The target is a zinc finger ZPR1-type domain-containing protein from Halobacteria.

Target sequence: MSCSACDSPTIEFVVPEEYREYAPETVTVVSVCTRCLRLEAAEGSDSGTDSDPDPDPEPDPDFSRIGDGFPTRSSRAIPLALAIDRCSSLATNREAIETLLRAVERAGADPLLAIDRLVDDPGVDPSIDLERRRHQLEQLLY

Starting nanobody, numbered sequentially along the chain: DVQLQASGGGSVQAGGSLRLSCVASQNISSDTLMGWYRQVPGSQRERVALIEDDGIGYAGSVEGRFTISRDNAKNSIYLQMNNLKPEDSAVYYCRALYDGSYWGQGTQVTVSS

Every structure and binding effect described here was predicted by computation, not measured.

## Round 1: L97R

With L97R in the binder's CDR3, predicted binding was sharply reduced. The leucine had rested against the target's helical Q139 and L140, whereas the arginine variant could not be placed reliably. A long, charged side chain was probably a poor partner for the nonpolar L140.

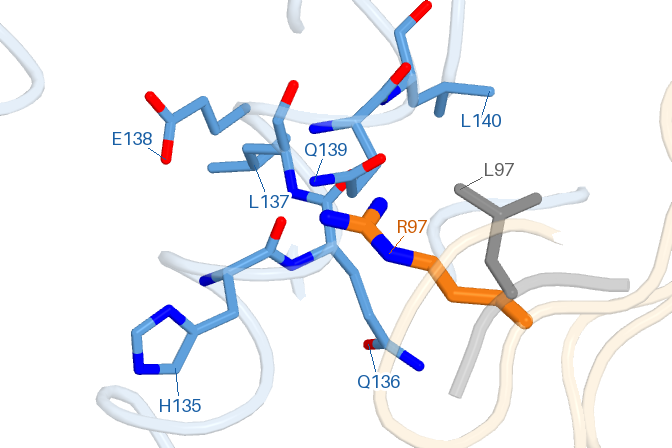
L97R laid onto the earlier design's pose near target Q136, Q139 and L140, with the old side chain gray, the new one orange and target residues blue. Dashes in these pictures mark polar contacts in a single prediction; a bond that most other predictions lack is treated as absent in the text.

## Round 2: G55M, I56R, R95Q

Swapping in G55M, I56R and R95Q made the nanobody less likely to bind, by the model. In the parent sequence, G55 had grazed target S89, A91 and T92, I56 had a backbone hydrogen bond to T92, and R95 had bonded to the backbone of target Q139. The variant's position was uncertain, and no one swap could be blamed.

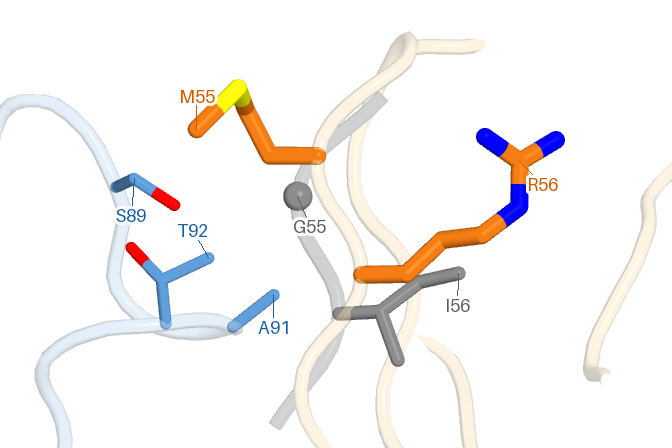
G55M and I56R beside target S89, A91 and T92.

## Round 3: I56K, G57I, L97T

The combination of I56K, G57I and L97T was predicted to be very damaging, and it yielded no dependable complex. It enlarged a glycine lying near target A91, added a charge next to T92 and shortened the side chain facing Q139 and L140. Any of these might have upset the fit.

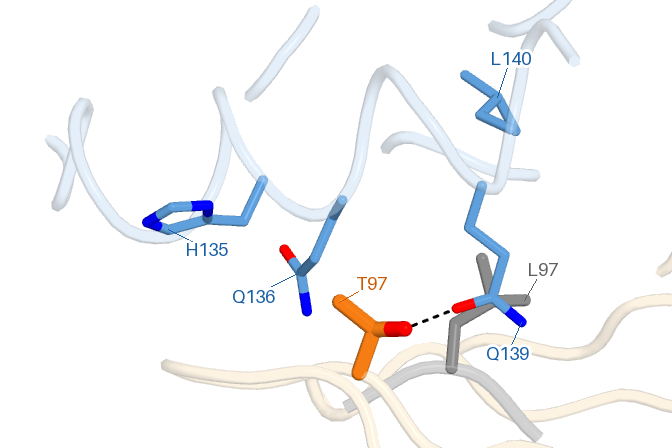
L97T with target H135, Q136, Q139 and L140.

## Round 4: L97N

For L97N alone, the predicted effect was strongly negative. Leucine's contacts with target Q139 and L140 gave way to an unsettled binding mode. Asparagine is close to leucine in size but polar, which suggested that greasy character mattered here.

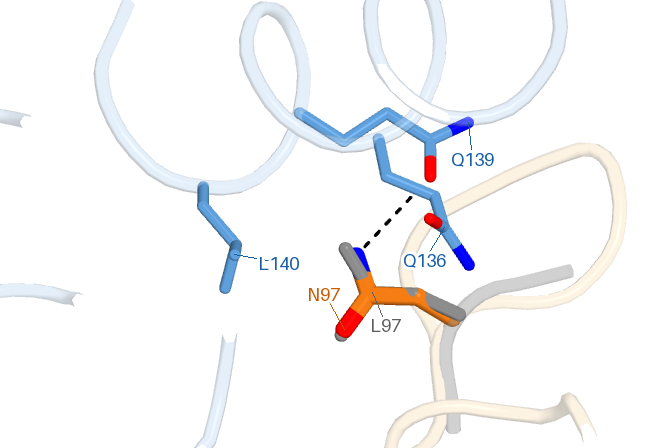
L97N facing target Q136, Q139 and L140.

## Round 5: D99Y

The modelled interface improved greatly with D99Y in CDR3. The aspartate had made no lasting contact, but the tyrosine lay against target E131, R132 and H135. An aromatic ring can cover the flat groups and aliphatic stems of such residues, so the gain plausibly came from extending the interface along this helix. This variant became the parent sequence.

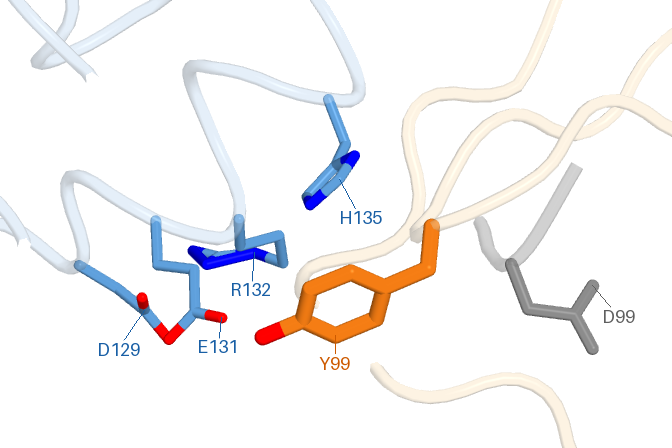
D99Y near target D129, E131, R132 and H135.

## Round 6: L97F

L97F left the binder much less likely to bind, by the model. Phenylalanine kept leucine's contacts with target Q139 and L140 and its backbone hydrogen bond to Q136. Elsewhere, though, binder L33 parted from L140, and binder D31 lost its close contact with R132 and its backbone bond to Q136. The larger ring seemed to crowd its neighbours off the target, so hydrophobicity alone was not enough.

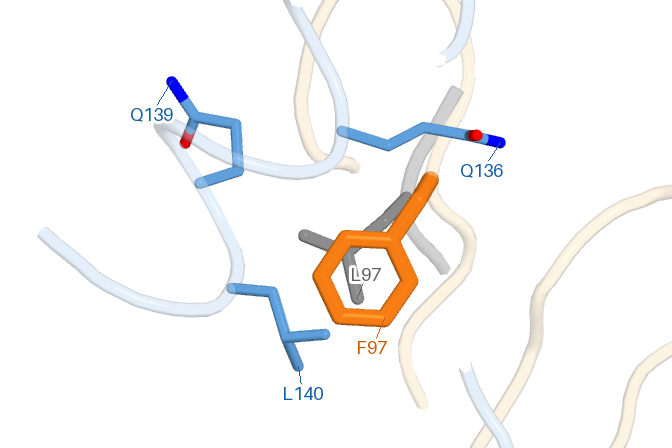
L97F against target Q136, Q139 and L140.

## Round 7: L33F

Predicted binding fell steeply with L33F in CDR1. The leucine had nestled among target L90, A91 and L140, bridging two helical segments, and with phenylalanine no trustworthy arrangement emerged. This nonpolar patch may have had too little room for a rigid ring.

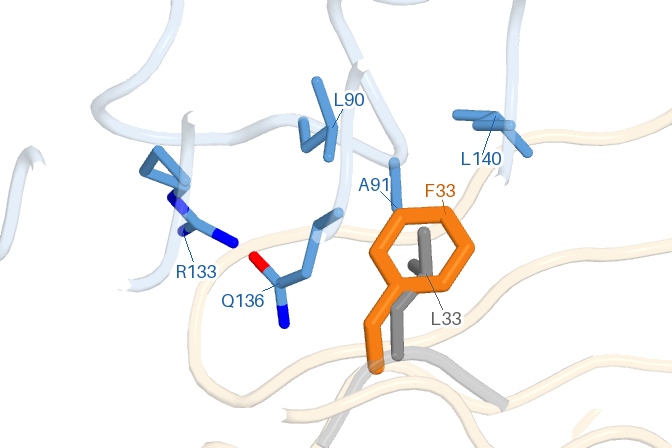
L33F among target L90, A91, R133, Q136 and L140.

## Round 8: D31E, E52S, G55D

Together, D31E, E52S and G55D made the modelled interface deteriorate badly. Binder D31 had formed a salt bridge with target R132. Binder E52 had paired with R133 and hydrogen-bonded to S89 and the backbone of L90 and A91, a network that serine is probably too short to span. The variant could not be docked with certainty, however, and the swaps' effects were inseparable.

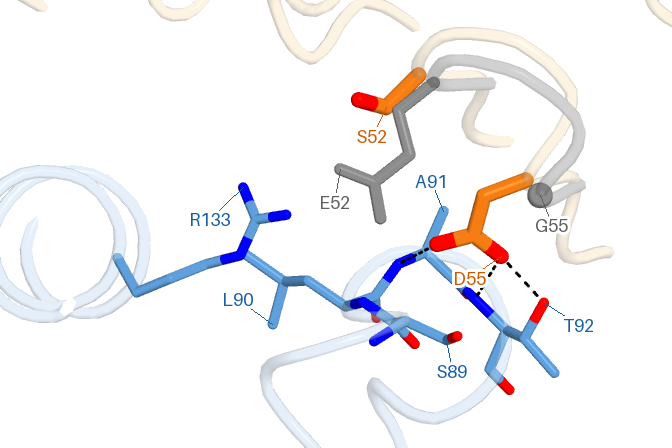
G55D and E52S near target S89, L90, A91, T92 and R133.

## Round 9: D31V

D31V was predicted to be tolerated, with little change either way, and the parent sequence was kept. Valine gave up the salt bridge to target R132 but still touched that residue and retained the backbone hydrogen bond to Q136. Binder G57 also gained a main-chain bond with target A91. The charge at position 31 thus appeared dispensable in this setting.

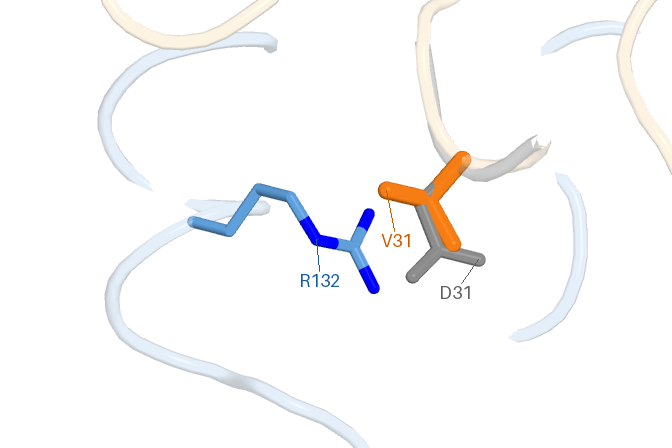
D31V beside target R132.

## Round 10: L50F, Y98T, G100T

The predicted effect of L50F, Y98T and G100T was heavily negative. In the parent sequence, L50 had fitted against target A91, R94 and L140, Y98 had leaned on R132, and G100 had only brushed Q139. Crowding at position 50 would echo the other leucine-to-phenylalanine swaps, but with several changes and no reliable structure, that remained a guess.

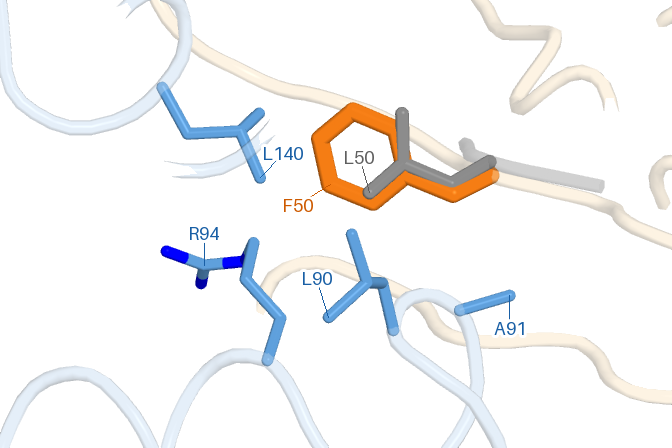
L50F with target L90, A91, R94 and L140.

## Round 11: E52Y, Y98W, G100S

A variant carrying E52Y, Y98W and G100S was far less likely to bind, by the model, and its orientation was unresolved. Tyrosine replaced the glutamate that had linked target S89, L90, A91 and R133, while bulkier residues went in beside R132 and Q139. Disrupting that polar network was one possible cause among several.

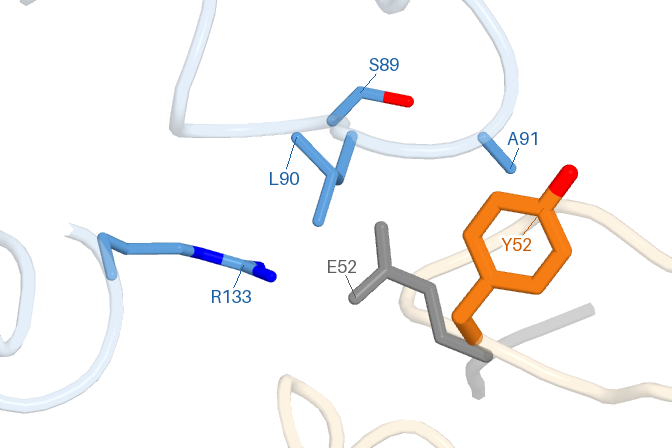
E52Y near target S89, L90, A91 and R133.

## Round 12: Y98E

Y98E left predicted binding essentially unchanged and was not carried forward. The glutamate traded the ring's contact with target R132 for a salt bridge. Meanwhile binder D31 lost its snug fit against R132 and its backbone bond to Q136, and binder E52 lost its bond to S89. These losses may have cancelled the benefit of the new charge pair.

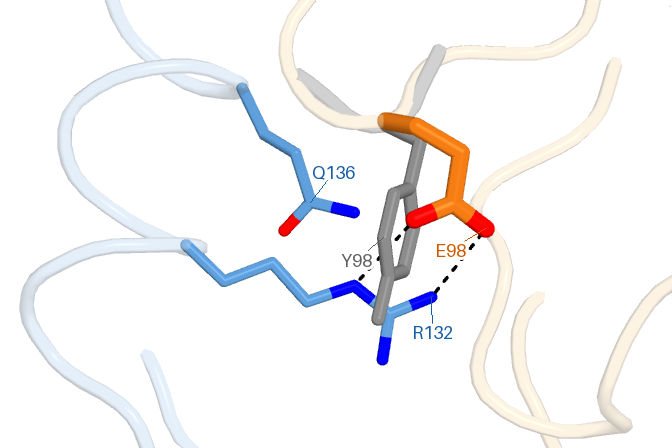
Y98E with target R132 and Q136.

## Round 13: L97S

Predicted binding was reduced by L97S. Serine preserved the backbone bond to target Q136 and hydrogen-bonded to Q139, as did the backbone of binder Y99, but leucine's packing against Q139 and L140 was gone. The new polar contacts apparently repaid only part of that loss.

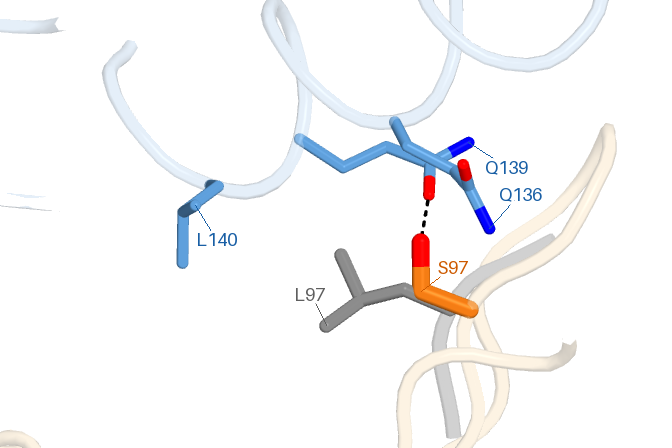
L97S facing target Q136, Q139 and L140.

## Round 14: G55D

On its own, G55D in CDR2 was predicted to be damaging. Where glycine had hardly met the target, aspartate pressed against S89 and T92 and hydrogen-bonded to S89. Binder E52 lost its own bond to S89, however, and binder D31 lost its packing with R132 and its backbone bond to Q136. The added side chain seemed to compete with existing interactions.

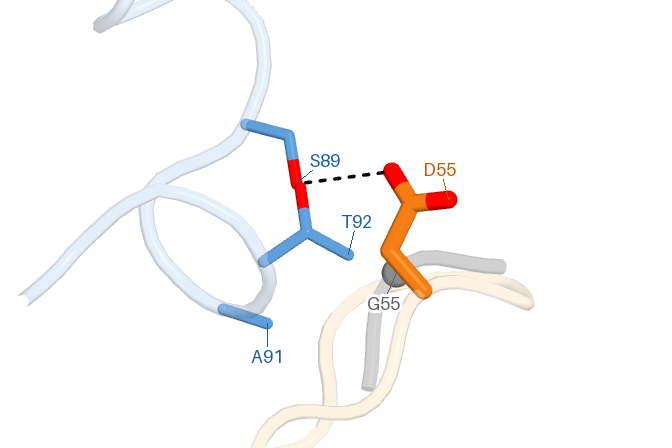
G55D beside target S89, A91 and T92.

## Round 15: L97I

L97I had a positive predicted effect and entered the parent sequence. Isoleucine held on to all of leucine's contacts and also fitted against target Q136, although binder Y99 no longer reached E131. Branching closer to the backbone probably suited the helix surface, while preserving the size and nonpolar character that the other swaps here had altered.

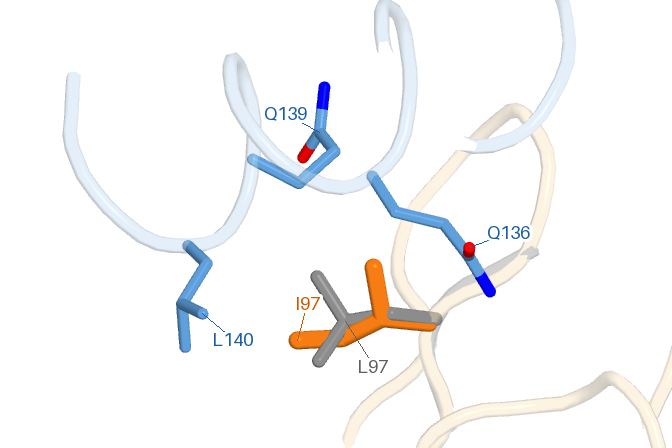
L97I against target Q136, Q139 and L140.

## Round 16: D31E, E52Q, Y98D

With D31E, E52Q and Y98D, the modelled interface improved, and all three were carried forward. The longer E31 formed salt bridges with both target R132 and R133, despite approaching the like-charged D129. Q52 gave up the salt bridge to R133 and the contacts with S89 and A91, but kept a bond to the L90 backbone, lay against L90 and R133, and hydrogen-bonded to Q136. D98 added a salt bridge to R132 and a hydrogen bond to Q136.

Elsewhere, binder D53 paired with R133, and the I56 backbone bonded to T92. Acidic groups now surrounded both target arginines, a plausible source of the gain, though no single swap could be credited.

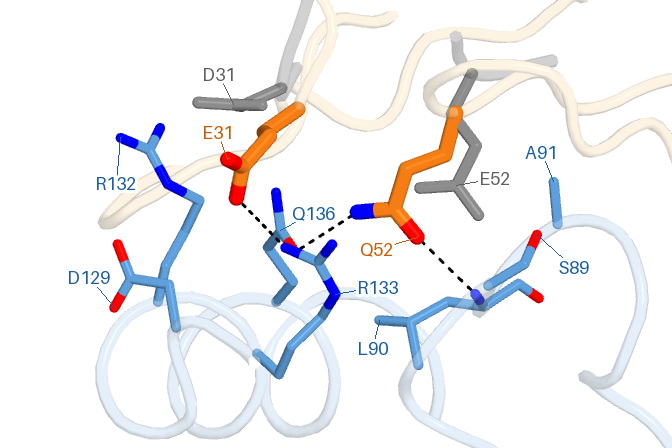
E52Q and D31E among target S89, L90, A91, D129, R132, R133 and Q136.

## Round 17: Q52E, I97L, D98Y

Making the reversions Q52E, I97L and D98Y greatly reduced predicted binding. E52 recovered its old network and binder Y99 touched target E131 again, but the side chains at 52, 97 and 98 all let go of Q136. Position 98 lost its salt bridge to R132, binder E31 and D53 lost theirs to R133, and the bond from I56 to T92 disappeared. E31 had been retained, so it seemed unable to sustain the earlier gain alone.

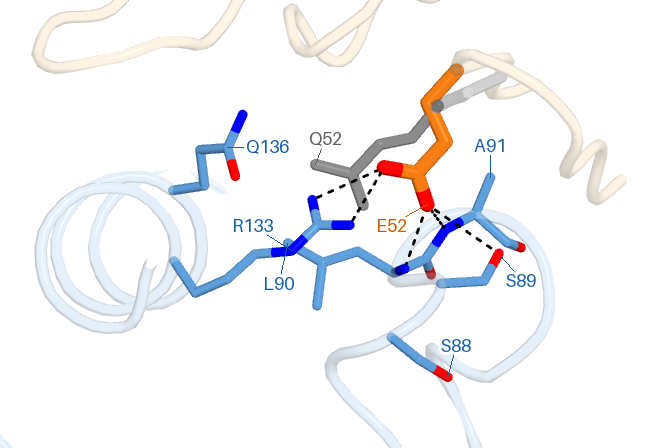
Q52E near target S89, L90, A91, R133 and Q136.

## Round 18: Q52E, I56T, Y99D

The set Q52E, I56T and Y99D was predicted to be damaging. D99 only skimmed target H135 and Q139 where tyrosine had covered R132 and H135, and T56 lacked the backbone bond to T92. E52 again paired with R133 as binder E31 and D53 lost their bridges to it, hinting that these acids competed for the same arginine. Binder D98 also sat less closely against R132. Losing the tyrosine probably contributed, given round 5, but was not tested separately here.

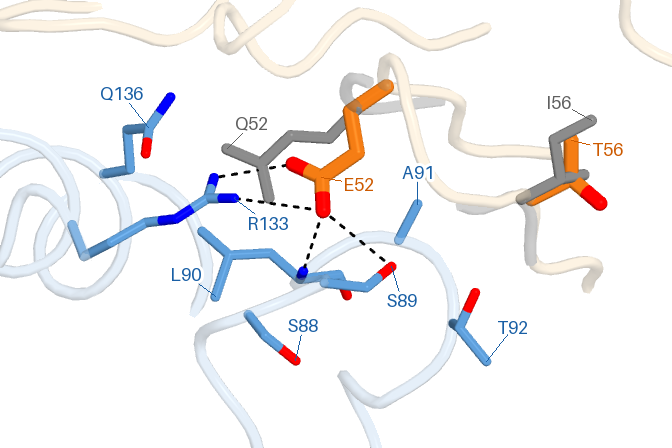
Q52E and I56T near target S89, L90, A91, T92, R133 and Q136.

## What this target wants

The best design came from round 16 and carried D31E, E52Q, L97I, Y98D and D99Y. By the model, it was far more likely to bind than the starting nanobody, and its interface was predicted with confidence.

Final sequence: DVQLQASGGGSVQAGGSLRLSCVASQNISSETLMGWYRQVPGSQRERVALIQDDGIGYAGSVEGRFTISRDNAKNSIYLQMNNLKPEDSAVYYCRAIDYGSYWGQGTQVTVSS

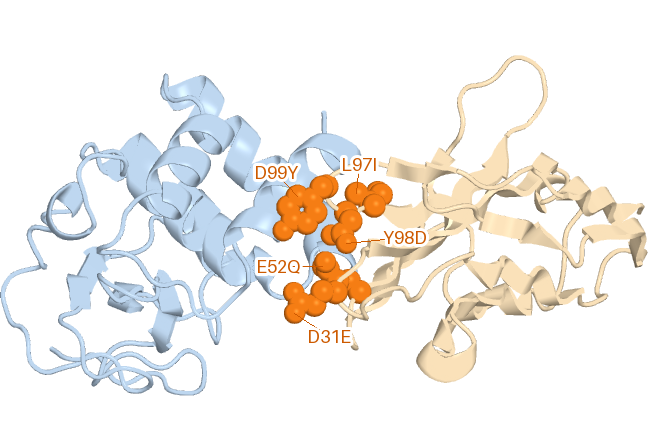
The whole final complex, with the target pale blue, the binder pale orange and the side chains that differ from the start shown as orange spheres.

The predictions favored medium-sized aliphatic side chains on the target's nonpolar patch of L90, A91 and L140: leucine at binder positions 33 and 50, and isoleucine at 97. They also favored tyrosine at 99 over target R132 and H135, the largest gain from a single swap. Around target R132, R133 and Q136, the preferred arrangement combined acidic E31, D53 and D98 with neutral, hydrogen-bonding Q52, although the swaps at 31, 52 and 98 were supported only as a group. Binder I56 and R95 supplied hydrogen bonds to T92 and the Q139 backbone.

The predictions argued against phenylalanine at 33 or 97, polar or charged residues at 97, and aspartate in place of G55. Added hydrogen bonds or salt bridges brought no predicted benefit when they came at the cost of nonpolar packing or established contacts nearby.